Designing a minibinder against diaminopimelate epimerase

The starting design was a 63-residue minibinder with three helices and a long loop between the first two. Its target was diaminopimelate epimerase from Propionispira, possibly a single domain of the enzyme, and the prediction gave the binder no definite place on it. All structures and outcomes here were computed, and none has been tested in the laboratory.

Target sequence: MPVLLKKYRILENEYLVYDPQQNDLVLDKAQIQVFCDRHNGLGADGFIIGPVFNGKKINIKMYNADGSVVRKNEQMLEVFSKYIVDEAYMKDQFFMIFTLAGKVTVDLFEIGNELQKISVSDITITDFFARQIREAGRRDIVCAS

Starting binder: MSYAERLKGKPARSYLDSPEDREDFRRAREERRRRFLAKLPRVPKAKRAALLARFQASQRSLQ

Backbone model:
Amino acid sequence: MPVLLKKYRILENEYLVYDPQQNDLVLDKAQIQVFCDRHNGLGADGFIIGPVFNGKKINIKMYNADGSVVRKNEQMLEVFSKYIVDEAYMKDQFFMIFTLAGKVTVDLFEIGNELQKISVSDITITDFFARQIREAGRRDIVCAS
Amino acid sequence: MSYAERLKGKPARSYLDSPEDREDFRRAREERRRRFLAKLPRVPKAKRAALLARFQASQRSLQ
């Protein structure tokens, strides 16, 4: 089964979005690092997992390229908001996203034009790379750069 | 996958099912209105009526 991601570019930064509603693999820190690696992966400055549903709430999980947790980041929230709109997860132009730093409101009446400036590319992972990602989640050895 | 397929079995306004989240949303919706009305006098006079109508429609859709 293919692994589906989207790469977003906002200003000079790139972010990957991994949607658990479209993918089956639960990712760990090592797998996020492999995705973000510019040499052996897809290349990104950060990694977004979402929407993650906690009951009926839309949650986002955000990570730096090194797999460390990000509690709050405005660019990642804007990228995720564009993803939510493009994939039609919400009908409303004003909605809430839940983060580790608390809930955040998104108001498309105010930021809709800014979201149009974010470019997006679809990414489908090959079976070979998908296997490497799964194997990275089981690795005990940290590779030297 | 189509929009209808993505919404199959998914709540459209999931954060509105909790009493706490409905109250938080109501407060955020009212703050949104106050912020918009505070900015409206800064909009060129010729554009105010159209912008207000668009905002009011957006605000009504939120319930």
């Amino acid at each position: 089964m293919p692994v589906l991601l989207k790469k977003y570019r906002i200003l000079e930064n790139e972010y990957l979005v991994y949607d658990p509603q479209q993918n089956d693999l639960v990712l760990d820190k090592a797998q996020i690092q492999v995705f973000c690696d510019r040499h052996n992966g897809l290349g990104a400055d950060g990694f977004i997992i979402g929407p993650v549903f906690n009951g009926k709430k839309i949650n986002i999980k955000m990570y730096n390229a090194d797999g460390s947790v990000v509690r709050k980041n405005e660019q990642m929230l804007e990228v995720f908001s564009k993803y939510i709109v493009d994939e039609a997860y919400m009908k409303d132009q004003f909605f809430m996203i839940f983060t580790l730093a608390g809930k955040v409101t998104v108001d498309l009446f105010e930021i809709g034009n800014e979201l149009q400036k974010i470019s997006v590319s679809d990414i489908t992972i090959t079976d070979f790379f998908a296997r490497q990602i799964r194997e990275a989640g089981r690795r005990d050895i940290v590779c030297a750069s | 996958m189509s929009y209808a397929e993505r919404l199959k079995g998914k709540p459209a306004r999931s954060y509105l099912d909790s009493p706490e989240d409905r109250e938080d949303f109501r407060r955020a919706r009212e703050e949104r209105r106050r912020r918009f009305l505070a900015k409206l006098p800064r909009v060129p006079k010729a554009k105010r009526a159209a912008l207000l109508a668009r905002f009011q429609a957006s605000q009504r859709s939120l319930q």

Each step altered the running best and was compared with it. Target residues are always identified as such, and all others belong to the binder.

Step 1. Y15W enlarged a loop tyrosine that had no assignable contacts in the starting design. The variant came out ahead in the prediction and became the running best. W15 lay against target K56 and M90. In this sequence, the broad indole ring may have helped seat the loop by covering the methionine and the nonpolar stem of the lysine.

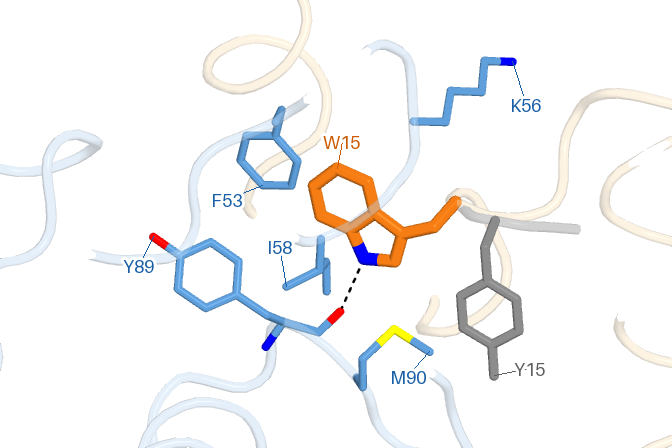
Y15W near target F53, K56, I58, Y89 and M90, with the old binder laid onto the new pose, the old side chain in gray, the new in orange and target residues in blue. The close-ups each come from a single predicted structure, whose polar contacts are dashed; the text follows the consensus of the predictions, so the two can differ.

Step 2. L62A shortened a leucine in the third helix that rested against target D92 and F94. The design fell far behind and was dropped. It could no longer be placed reliably, which suggests that the leucine's reach toward the target phenylalanine had helped anchor this end of the helix.

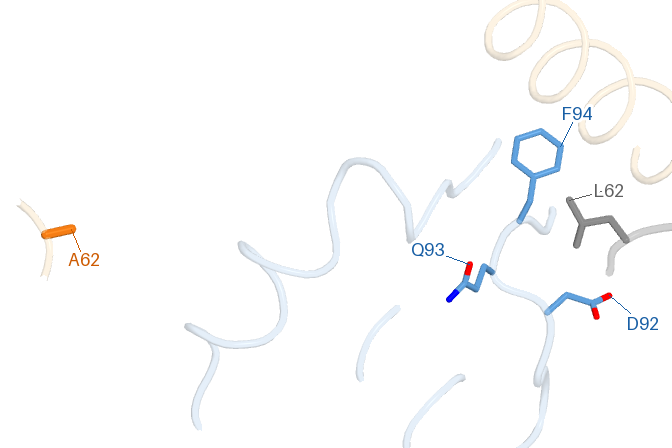
L62A laid onto the earlier design's pose, beside target D92, Q93 and F94.

Step 3. W15F put a smaller aromatic ring where the tryptophan met target K56 and M90. This replacement came out behind, so W15 stayed. The binder's position became uncertain, perhaps because the design, as it then stood, depended on the larger ring to hold its loop in place.

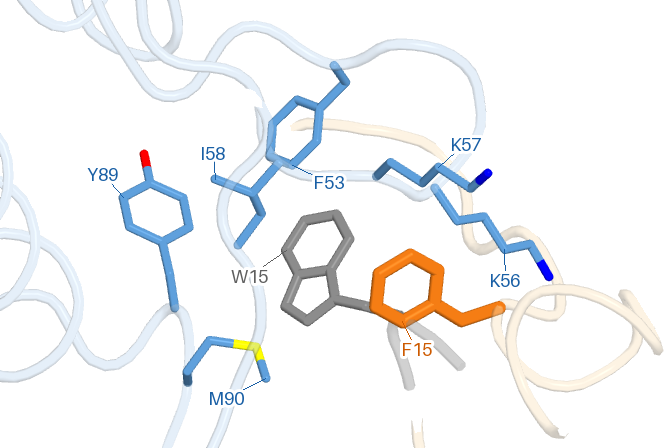
W15F laid onto the earlier design's pose, among target residues including F53, K56, I58 and M90.

Step 4. F55Y added a hydroxyl to a third-helix ring that touched target F109. The prediction put the variant far behind, and it was set aside. No dependable binding position emerged. A hydroxyl is costly to bury without a hydrogen-bond partner, and it may have disturbed a snug nonpolar contact.

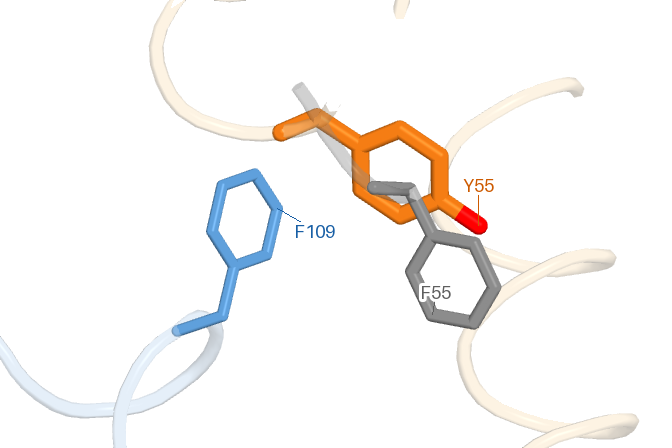
F55Y next to target F109.

Step 5. E5S and R32T were made together. E5, in the first helix, had no lasting target contact, whereas R32, in the second, lay along target F94 and D107 and formed a salt bridge with the aspartate. The pair came out far behind and was discarded. The binder had no settled position afterward. Loss of the arginine's charge and reach was the likelier cause, although this step could not separate the two replacements.

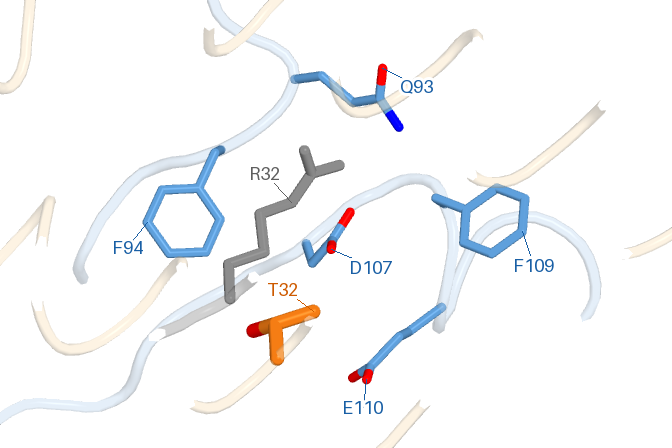
R32T with target Q93, F94, D107, F109 and E110.

Step 6. A4E introduced a longer, acidic side chain where a first-helix alanine grazed target Q21. It finished behind the running best, and alanine was retained. The variant could not be docked with confidence, possibly because the close approach of this helix left little room for a charged group and its surrounding water.

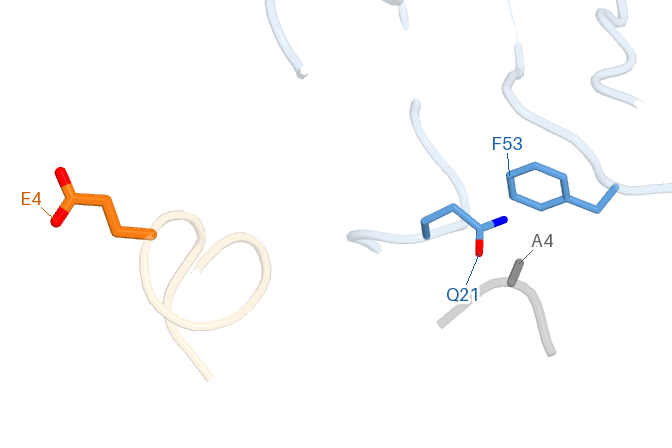
A4E laid onto the earlier design's pose, near target Q21 and F53.

Step 7. S14A changed a loop serine that brushed target K56, and R29M changed a second-helix arginine that only just reached target F94. Together they came out far ahead, and both entered the running best. A14 still made only a glancing contact, but M29 now pressed against target F94. In the loop, G9 gained a backbone-to-backbone hydrogen bond with target Y89, A12 met target F95, and W15 met target I58. Target K56 lost its contact with W15 and its salt bridge with D17. Methionine's flexible, nonpolar chain suits an aromatic neighbor and plausibly helped, but this comparison could credit only the pair.

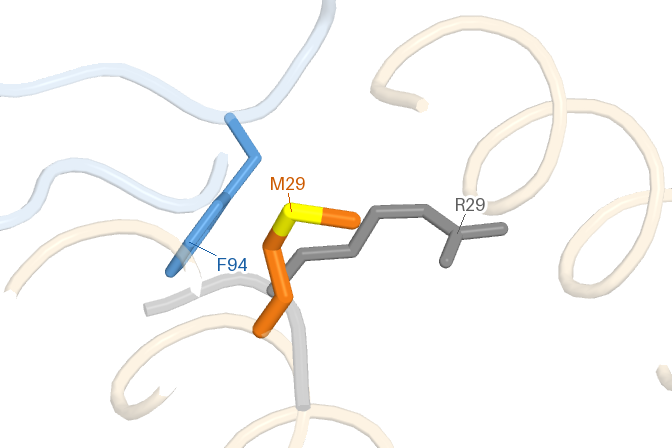
R29M beside target F94.

Step 8. D17E lengthened a loop aspartate that leaned on target K56 and hydrogen-bonded to its backbone. The result was far behind in the prediction and was not kept. E17 still touched that lysine but exchanged the hydrogen bond for a salt bridge, and Y3 also reached it. Hydrogen bonds from K8, G9 and S61 to target E87, Y89 and D92, respectively, disappeared. One extra methylene may have displaced the loop enough to outweigh the new charge pair.

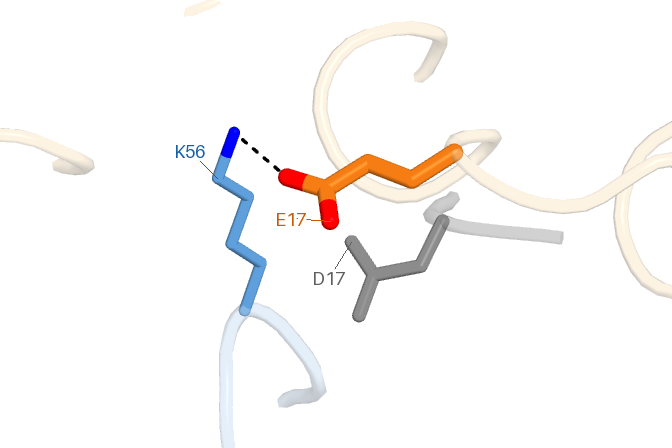
D17E at target K56, with the old binder laid onto the new pose.

Step 9. E20L replaced a second-helix glutamate with no regular target partner, while F55A removed the ring that met target F109. This combination landed far behind, and neither change survived. The prediction could not settle on a placement. Losing the aromatic contact was a reasonable explanation, though the new leucine could also have contributed.

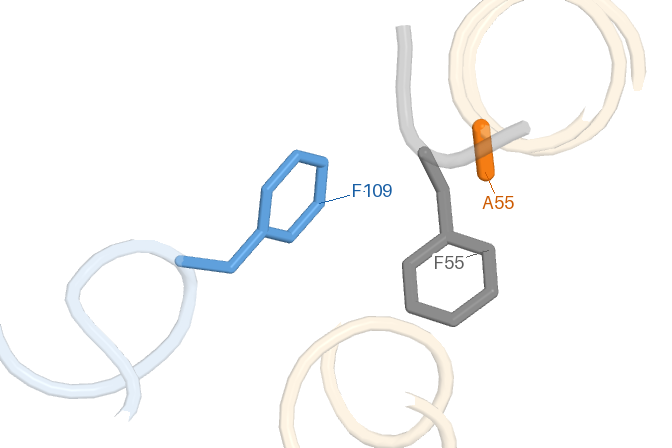
F55A laid onto the earlier design's pose, near target F109.

Step 10. W15F was tried in the design carrying A14 and M29, where the tryptophan touched target F53, I58 and M90. It came out ahead and became the running best. F15 kept those hydrophobic partners, while D24 gained contact with target K103 and A28 with target T105. K8 lost its hydrogen bond to the backbone of target E87, and D21 and R35 lost salt bridges to target K57 and E110. The same replacement had fallen behind in step 3, so its value depended on the rest of the sequence. With the binder supported elsewhere, a smaller ring may have let the second helix settle more favorably.

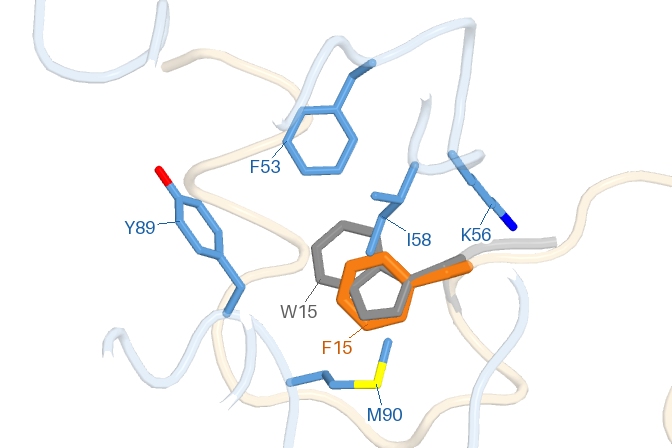
W15F among target F53, K56, I58, Y89 and M90.

Step 11. Y3Q replaced a first-helix tyrosine that skimmed target G55, and R33E reversed a second-helix charge that had no persistent target contact. The variant came out about level, leaving the running best unchanged. Q3 sat against target G55 and hydrogen-bonded to its backbone, L7 reached target F53, and K8 regained its bond to target E87. However, A28 parted from target T105 and S58 from target F109, so the gains and losses may have canceled.

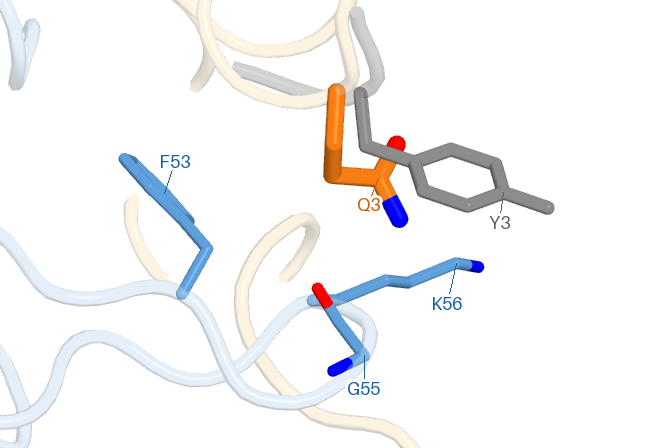
Y3Q near target F53, G55 and K56.

Step 12. Y3Q was made alone, again removing the tyrosine that lightly touched target G55. It came out far behind and was rejected. Q3, L7 and K8 gained much the same contacts as in step 11, and D21 paired with target K57. Meanwhile L16, D24 and F25 lost contact with target M96, K103 and F95, respectively, which may have been the cost. R33E had apparently offset the harm in step 11, though no direct contact explained how.

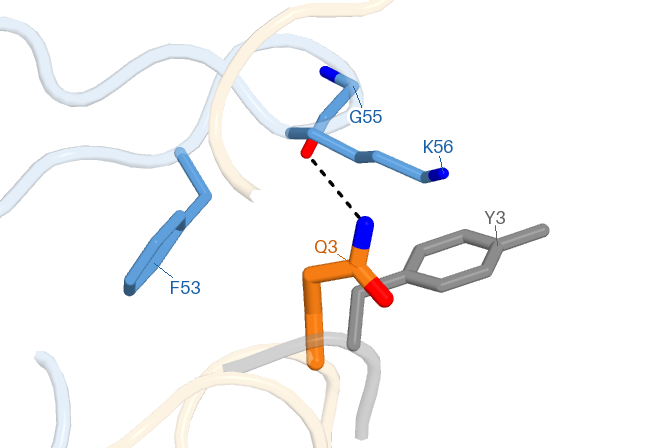
Y3Q with target F53, G55 and K56.

Step 13. E30K reversed the charge of a second-helix glutamate that made no consistent contact with the target. The prediction was essentially unchanged, and the running best kept E30. K30 found no partner either, which probably explained why both charges were tolerated.

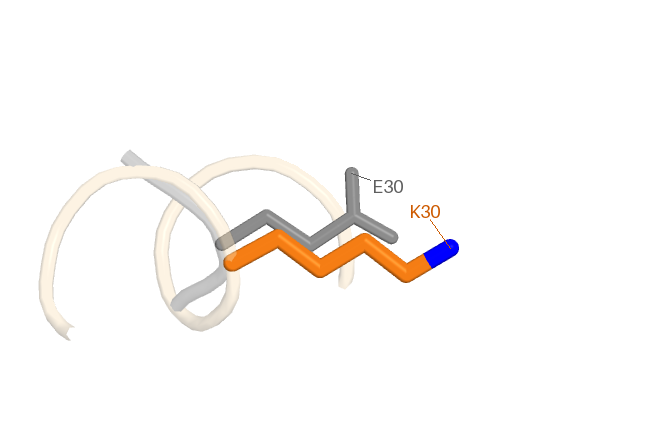
E30K, with no target residue close enough to be drawn.

Step 14. L62T put a shorter, polar residue where leucine met target D92 and F94. The design trailed far behind, so leucine remained. Of those partners, T62 retained only target F94. D21 paired with target K57 and S58 touched target Q93, but the loop lost its backbone hydrogen bonds from G9 to target A88 and Y89 and from K10 to target K91. The leucine may therefore have helped keep other parts of the interface aligned.

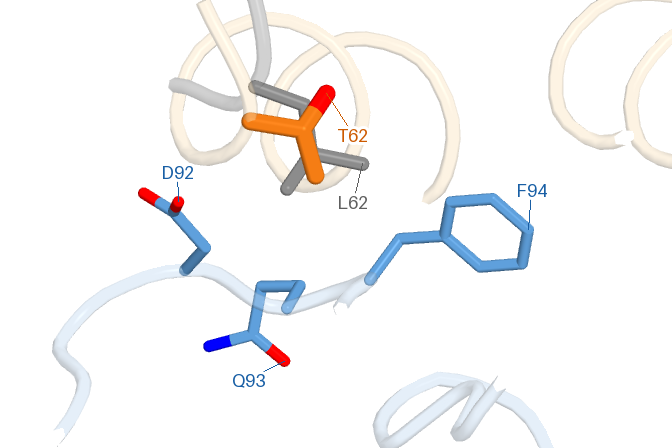
L62T beside target D92, Q93 and F94.

Step 15. R22K exchanged a second-helix arginine lying near the like charge of target K56, and L62V trimmed the leucine against target D92 and F94. The pair came out far behind and was abandoned. Neither new residue held a target contact, and the binder shifted. D21 and S58 found target K57 and Q93, while A4 left target Q21 and F53 and L7 left target K56. Given steps 2 and 14, valine's shorter reach was the probable problem, although R22K was not tested alone.

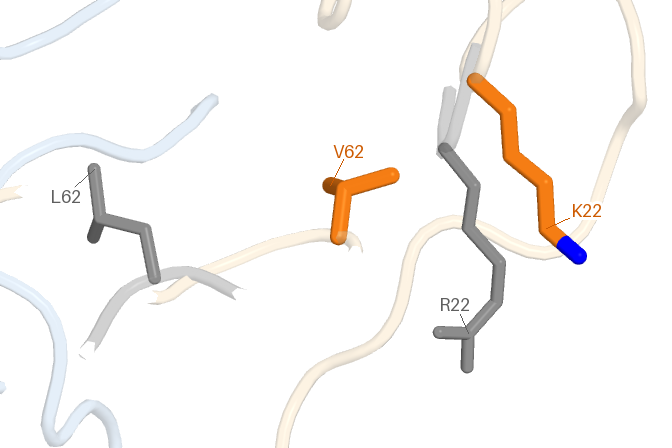
L62V and R22K, with the old binder laid onto the new pose and no target residue close enough to be drawn.

Step 16. F55L exchanged the ring against target F109 for a branched aliphatic chain. The variant ended up behind and was not carried forward. L55 made no stable target contact. K8 recovered its bond to target E87, but A28 lost target T105 and S58 lost target F109. Hydrophobicity alone seemed insufficient here, and the shape and reach of phenylalanine probably mattered too.

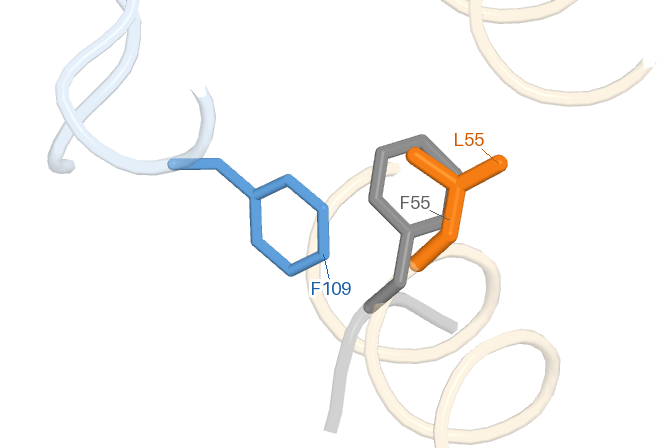
F55L next to target F109.

Step 17. L16P replaced a loop leucine nestled against target M96 and F98. The prediction placed it far behind, and L16 was kept. P16 held only target M96, and the binder moved. New interactions joined P11, A14 and D21 to target A88, D92 and K57, while A4, L7 and K8 separated from target F53, K56 and A88. Proline is shorter than leucine and restricts the backbone, so it likely both reduced the contact and reshaped the loop.

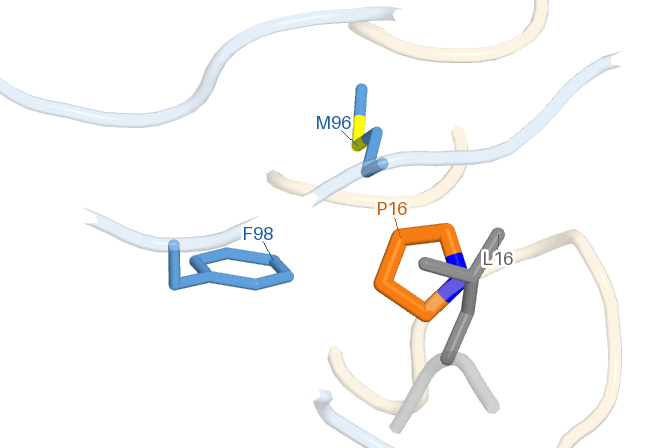
L16P with target M96 and F98.

Step 18. R32A removed the arginine side chain that lay across target F94 and formed a salt bridge with target D107. The variant came out far behind, and the running best stood. The binder again lacked a reliable placement. This single replacement supported the inference from step 5 that the arginine was an anchor, though it did not distinguish the value of its charge from that of its length.

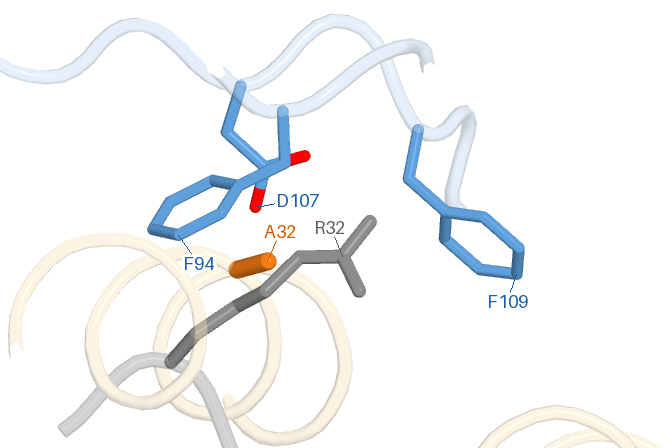
R32A laid onto the earlier design's pose, near target F94, D107 and F109.

Step 19. M29R restored the original arginine where methionine pressed against target F94. The reversal fell far behind, so M29 stayed. Even with A14 still present, no convincing position was found. This isolated methionine as an important part of step 7, probably because a nonpolar chain was easier to bury against the ring than a charged one.

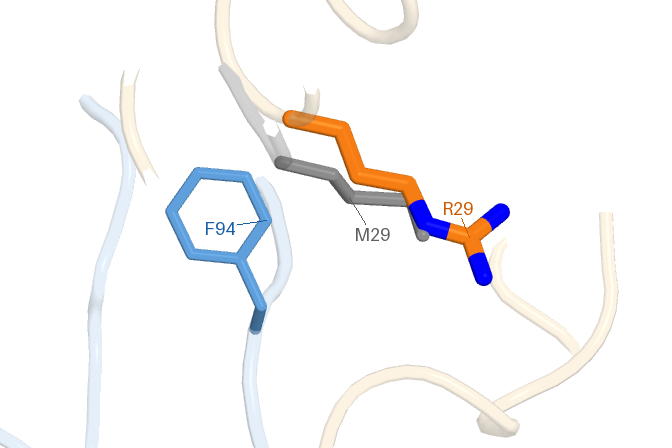
M29R beside target F94.

The overall best was the design from step 10, carrying S14A, Y15F and R29M relative to the start. It came out far ahead of the starting design, with a confidently predicted interface.

Final binder: MSYAERLKGKPARAFLDSPEDREDFRRAMEERRRRFLAKLPRVPKAKRAALLARFQASQRSLQ

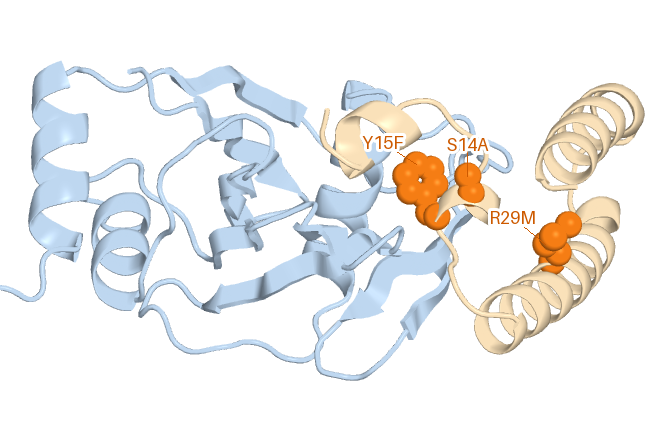
The whole final complex, with the target in pale blue, the binder in pale orange and the side chains that differ from the start as orange spheres.

The predictions favored a binder that covered the hydrophobic side chains on the target's strands. Target F94 was central, surrounded by F25, A28, M29, R32 and L62. Here the preferred residues were a flexible, nonpolar methionine at binder position 29, an arginine at 32 able to pair with target D107, and a full-length leucine at 62. Nearby, target F109 met F36, L51, R54, F55 and S58, with phenylalanine favored over tyrosine or leucine at 55.

The loop supplied another hydrophobic patch. An aromatic residue at binder position 15 covered target F53, I58 and M90, with phenylalanine preferred to tryptophan once A14 and M29 were present, while L16 covered target M96 and F98. Backbone hydrogen bonds from G9, K10 and A12 tied this loop to the target loop running from A88 to D92. The smaller of the residues tried was favored at binder positions 4 and 17, alanine and aspartate respectively, whereas position 30 accepted either charge.

The predictions argued against shortening R32 or L62, returning arginine to position 29, putting proline at 16, or introducing Y3Q alone. They also gave little reward for a new salt bridge or hydrogen bond when it came at the expense of the loop's backbone pairing or the surrounding hydrophobic fit.